Editing a minibinder against a RusA family nuclease

The target is a RusA family crossover junction endodeoxyribonuclease from Pseudomonadota, a type of enzyme that cuts four-way DNA junctions.

Target sequence: MSELGPVTIRLAGEPKGKGRARSTLIKPKAKPAFISTYPDPDTAMYESHLKLAAQRVMEGRPLLTGPLQVSVFAFMTIPASWSRKRQDMARRNELRPTKKPDWDNFAKILDALNKVVWDDDAQIVDGFVRKFFSDTPELVVTVEPARLPVPGVQAAVAPAEQLQLAVAS

The starting design was a helical minibinder of 72 residues: MSDEEEIKELYKEFLRLYYKALQEGIPVEKAKRAFREFVEKKEEEGEVDVEEFLRELREVVELVRNIIKEAQ

Predicted structure:
Amino acid sequence: MSELGPVTIRLAGEPKGKGRARSTLIKPKAKPAFISTYPDPDTAMYESHLKLAAQRVMEGRPLLTGPLQVSVFAFMTIPASWSRKRQDMARRNELRPTKKPDWDNFAKILDALNKVVWDDDAQIVDGFVRKFFSDTPELVVTVEPARLPVPGVQAAVAPAEQLQLAVAS
Amino acid sequence: MSDEEEIKELYKEFLRLYYKALQEGIPVEKAKRAFREFVEKKEEEGEVDVEEFLRELREVVELVRNIIKEAQ
Repeated sequence: MSELGPVTIRLAGEPKGKGRARSTLIKPKAKPAFISTYPDPDTAMYESHLKLAAQRVMEGRPLLTGPLQVSVFAFMTIPASWSRKRQDMARRNELRPTKKPDWDNFAKILDALNKVVWDDDAQIVDGFVRKFFSDTPELVVTVEPARLPVPGVQAAVAPAEQLQLAVAS
Repeated sequence: MSDEEEIKELYKEFLRLYYKALQEGIPVEKAKRAFREFVEKKEEEGEVDVEEFLRELREVVELVRNIIKEAQ
């Protein structure tokens, strides 16, 4: 039996994706100016909270090794200004978040979990990011060993002859 | 150490101290606000004198050090 069960990390509050890097033009007295580039502060601080949540889940566990499947679920606030009807549609997943943060920015914050959950996020071979509305905003990250080979991928993206392999069972 | 290297080290030190405070259950809202306000101010200014930038960044780092010190 595998000792490496699924890992689930939850961080309460409005989910935050990787924000744009910030830059400042710095002018030294007698030297050429340079651009200082640094992480968005809200992102950096959100990543610190995510890292702590992950550290607590991983306490006593070794880092996950090998290829990983990771899912990020971003449960976003339902706007209070929406009608009751529209809010209920959001609760039923008939409306999904279509404004910032972009879904790929939630994937980018996973590098905060390097050396906490896994060694390097290069280990992530399968990834999902899904954005939903919820009355209880939170970020949920699930991690597990990747399934190899991947069922059905050949049918989704392969030439017609490879569809036969995926369908034939 | 060059000014650019010192700036990078100060950012790293801030985040290290911020994370330490989080781990120890020390309230971090003051630190969070100070850091956000520093960055927003400097980005809005556009071009910033290096001595002022470093002085203000060191003040933000020192704020976190004092928060931790007061909690111990």

The site on the target ran from two strands bearing R22, T24, L25, I26, F34 and Y38, through P41, to a helix presenting M45, S48, H49, L52 and Q55. The binder laid its first two helices across this surface, while a loop and the start of its third helix made backbone hydrogen bonds with target L25 and K27. All structures and binding changes here were computed, not measured.

Trial 1, K32F+G46A+D49V, left computed binding about level. The phenylalanine on the second helix reached target P41 and D42 as well as M45, but loop position 46 lost its backbone hydrogen bond to target L25. Position 49 still only grazed target K27. A gain and a loss may have cancelled, and the starting design remained the running best.

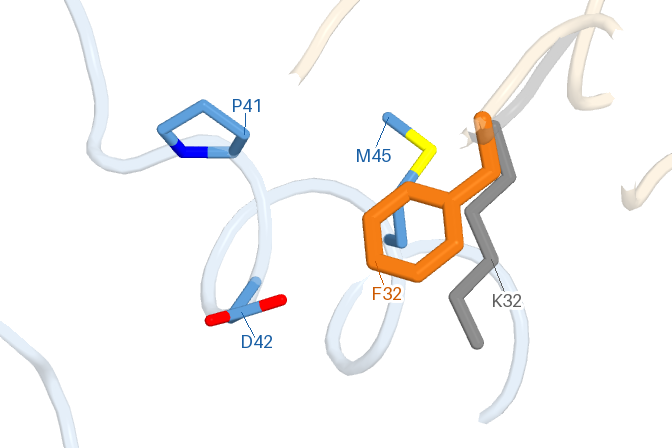
K32F beside target P41, D42 and M45, with the old side chain in gray, the new one in orange and target residues in blue. These views use one predicted model apiece and draw its polar contacts as dashes; some don't hold up in repeat predictions, and the text doesn't count them.

In trial 2, K32Q, computed binding went up. Glutamine lay against target M45 as lysine had, and binder Y18 settled against target H49, already its hydrogen bond partner. A neutral side chain may suit the nonpolar methionine better than a charged one. This became the running best.

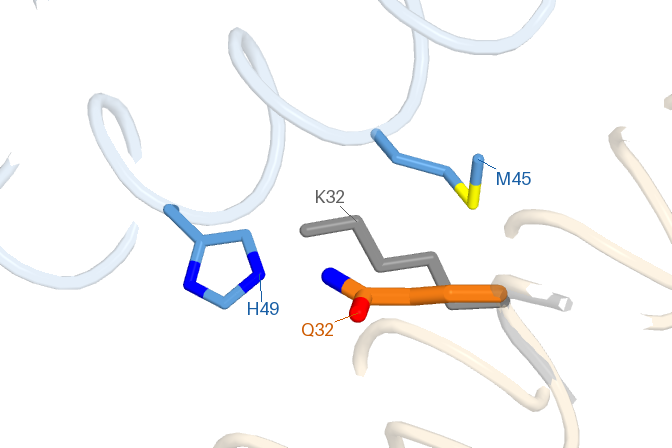
K32Q with target M45 and H49.

Trial 3 combined L15E+Y18D+V50I, and computed binding went down. On the first helix, Y18 had covered target M45, S48 and H49 and hydrogen bonded to the histidine, whereas the short, charged aspartate hardly reached M45. Position 15 traded target A44 for a hydrogen bond to Y38, and position 50 lost its backbone bond to target K27. Losing the ring was a plausible cause, though it was not isolated.

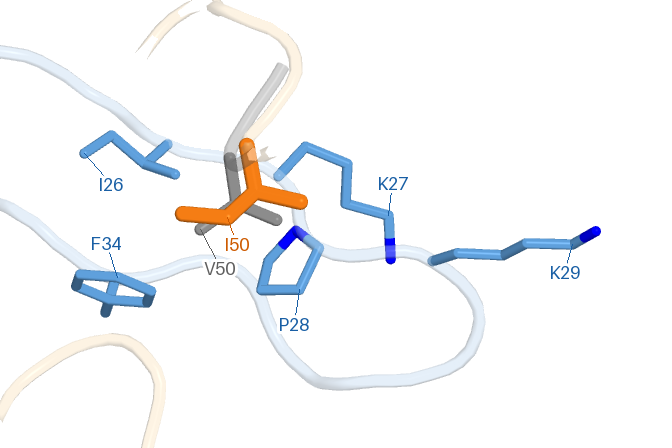
V50I near target I26, K27 and P28.

With Y18W+V50A+F53I in trial 4, computed binding fell sharply. Tryptophan stayed on target M45 and S48 but lost H49, hydrogen bond included. On the third helix, alanine kept the backbone bond to target K27 but no longer reached I26, and isoleucine at 53 let go of target T24. Thinner nonpolar cover on the strands and the missing tyrosine hydroxyl may both have mattered.

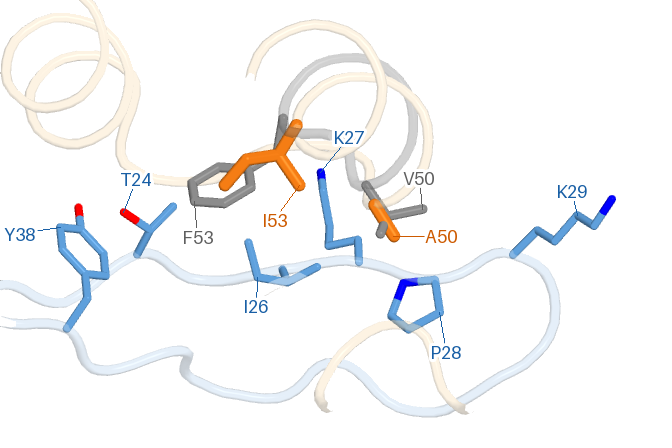
V50A+F53I with target T24, I26, K27 and P28.

Trial 5, E45Q, made no real difference to computed binding. Neither side chain at this second-helix position had a lasting contact with the target, which probably explains why removing the charge mattered little.

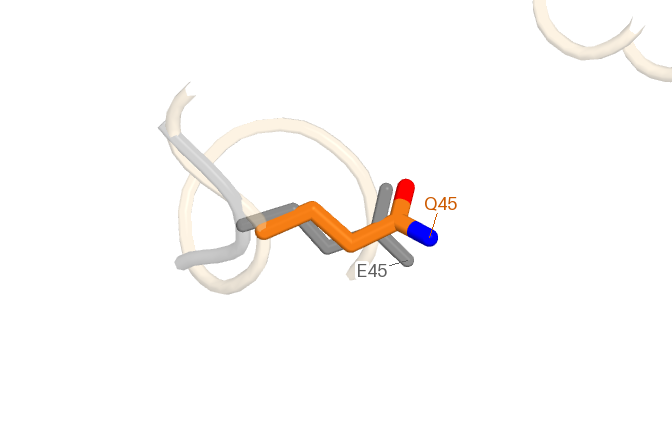
E45Q, with no target residue near enough to draw.

Computed binding also held steady in trial 6, V50R. Arginine preserved the backbone bond to target K27 and still rested on I26 and P28. Its long carbon stem can presumably stand in for valine.

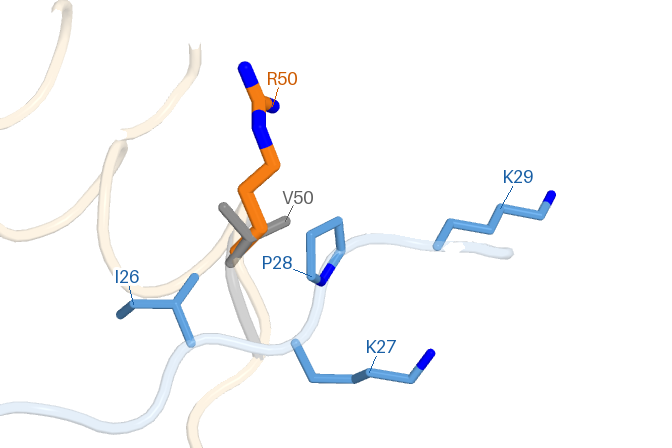
V50R alongside target I26, K27, P28 and K29.

Trial 7 tried E4M, and computed binding was essentially unchanged. Near the start of the first helix, methionine leaned on target F34 just as glutamate had. A more hydrophobic neighbor for that ring brought no evident benefit.

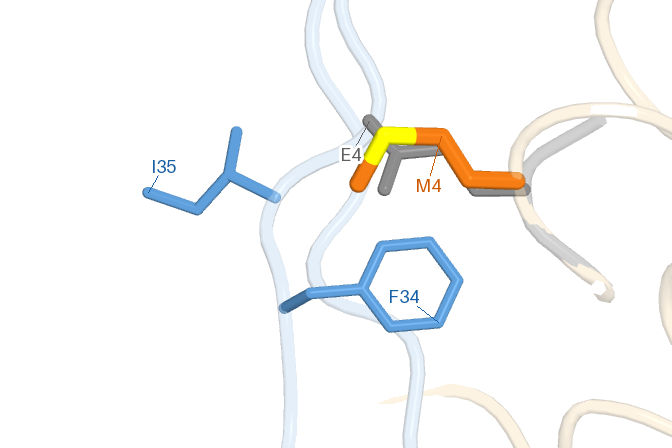
E4M next to target F34 and I35.

Trial 8, I7M+Y19M+D49N, sent computed binding down. On the first helix, M7 added target I26 to its contact with F34. M19 kept tyrosine's contacts with target S48, K51 and L52 but lost the hydrogen bond to Q55. Position 49 remained marginal, while neighboring V50 stopped nestling against target K27. These mixed changes did not single out a cause.

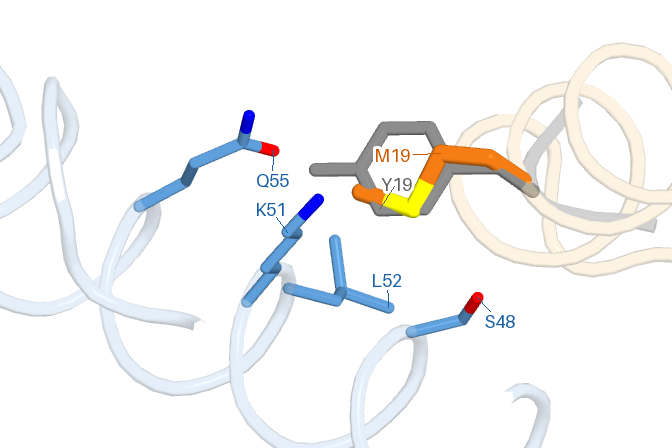
Y19M facing target S48, K51, L52 and Q55.

In trial 9, L22Q+V39A+K42L lowered computed binding. Glutamine on the first helix gained hydrogen bonds to target S48 and H49, and leucine at 42 made fuller contact with target T24. However, alanine on the second helix kept only target P41, losing R22 and Y38. The new bonds may not have repaid the lost packing or the cost of taking a polar group out of water.

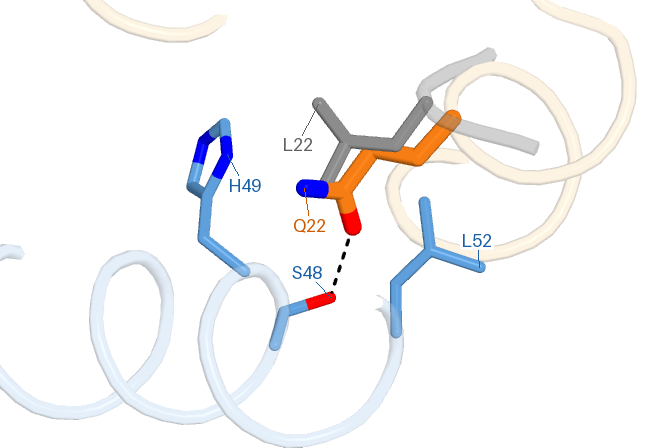
L22Q with target S48, H49 and L52.

Trial 10 made the single edit L22W, and computed binding dropped. Leucine had sat against target S48 and H49, whereas tryptophan lay on H49 and L52. Next door, binder Q23 lost its hydrogen bond to target Q55. The large ring probably disturbed a spot better sized for leucine.

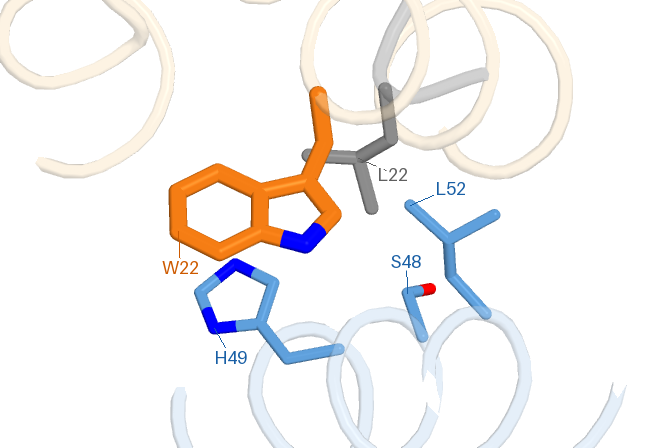
L22W beside target S48, H49 and L52.

After E4I in trial 11, computed binding stayed about where it was. Isoleucine, like methionine, simply maintained the contact with target F34. The running best still carried only K32Q.

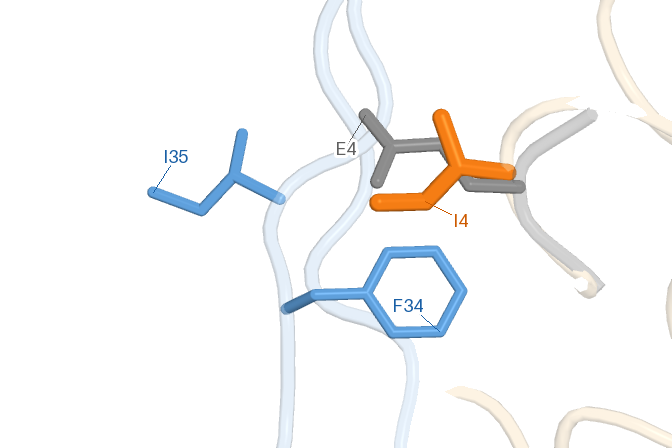
E4I near target F34 and I35.

Trial 12 brought E4D+Y19L+V48T, and computed binding rose. Aspartate kept target F34 and added a hydrogen bond to S36, which a nonpolar side chain could not offer. Leucine at 19 retained only target L52, which binder Q23 now touched too, so tyrosine's bond to Q55 was dispensable in this setting. In the loop, threonine gave up target T24 but preserved the backbone bonds to L25 and K27, and binder E47 gained a salt bridge to K27. The new polar contacts may have helped, but no edit could be credited alone. All three entered the running best.

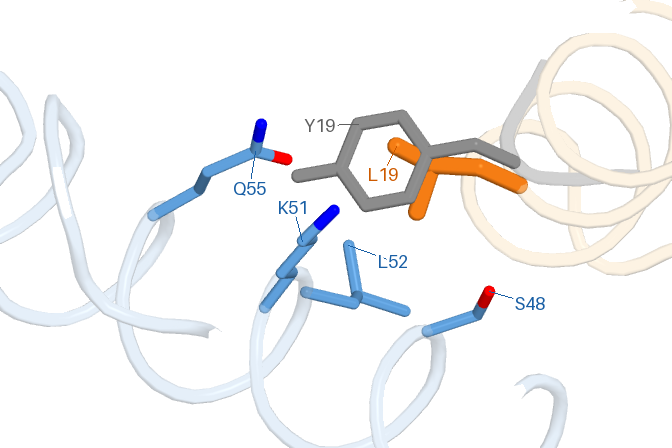
Y19L with target S48, K51, L52 and Q55.

With D3Y+E6K+V39F in trial 13, computed binding went up. Tyrosine at 3 reached target P28 in addition to F34, while position 6 had no steady contact before or after. Phenylalanine at 39 lost target R22 but held Y38 and P41, and binder Y11 gained contact with target P41 and A44. Aromatic rings fit well against prolines and other rings, which may have outweighed the loss of binder G46's backbone bond and E47's salt bridge. The edits were carried forward together.

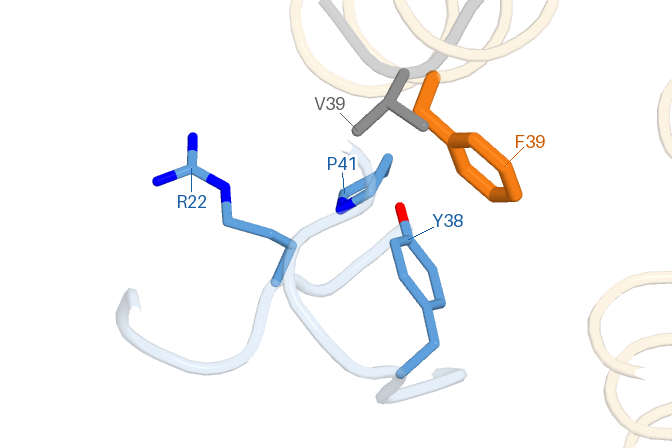
V39F among target R22, Y38 and P41.

Trial 14, Y11F, left computed binding much the same. This first-helix ring still touched target Y38, P39, P41 and A44. Its hydrogen bond to the P39 backbone disappeared, as did one between binder E43 and target Y38, suggesting that the hydroxyl added little. The running best kept tyrosine.

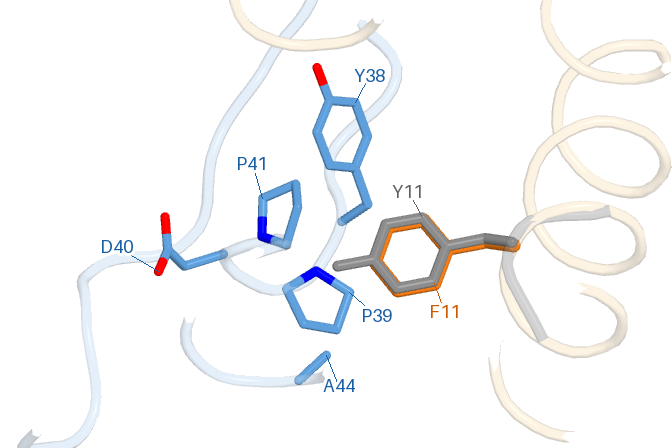
Y11F against target Y38, P39, P41 and A44.

In trial 15, L19P+R36K+F53V, computed binding went down steeply. Beforehand, L19 had touched target L52, R36 had formed a salt bridge with target D42, and F53 had covered target T24 and I26. The edited binder could not be placed reliably, so its contacts were unknown. Proline may have disrupted the first helix, since it lacks the backbone hydrogen that helical bonding needs, but the other edits could also have contributed.

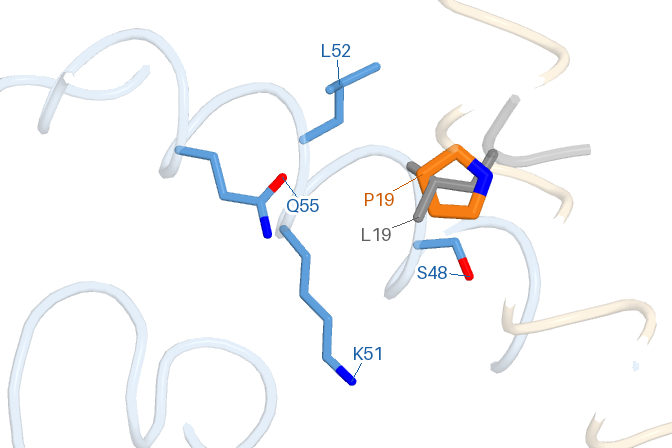
L19P with target S48, K51, L52 and Q55.

The overall best was the design from trial 13, carrying D3Y+E4D+E6K+Y19L+K32Q+V39F+V48T. Its computed binding was far above that of the start, and its interface was predicted with confidence.

Final sequence: MSYDEKIKELYKEFLRLYLKALQEGIPVEKAQRAFREFFEKKEEEGETDVEEFLRELREVVELVRNIIKEAQ

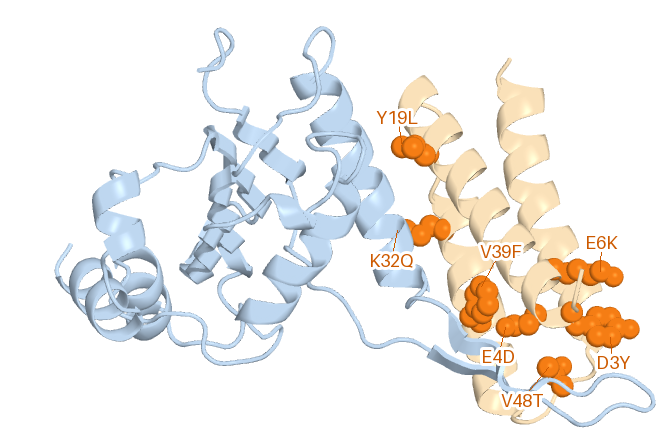
The final complex, with the target in pale blue, the binder in pale orange and side chains that differ from the start as orange spheres.

Along the target's helix, the predictions favored a binder with tyrosine at 18 to cover M45 and hydrogen bond to H49, leucine at 22 beside S48 and H49, and glutamine at 32, the only edit to raise computed binding by itself. Around target Y38 and P41, they favored aromatic rings at binder positions 11 and 39, with the hydroxyl at 11 optional. The best design also kept salt bridges from its R36 and E43 to target D42 and R22, respectively.

Along the strands, the favored binder held target L25 and K27 through its backbone at 48 and 50, and covered I26 with V50 and F53. It also set tyrosine at 3 against target P28 and F34, and aspartate at 4 by target S36. The predictions argued against tryptophan at 22 and showed no gain from hydrophobic residues at 4. With less certainty, because the edits came in groups, they also argued against replacing Y18, shrinking positions 39 or 53, and putting proline inside the first helix.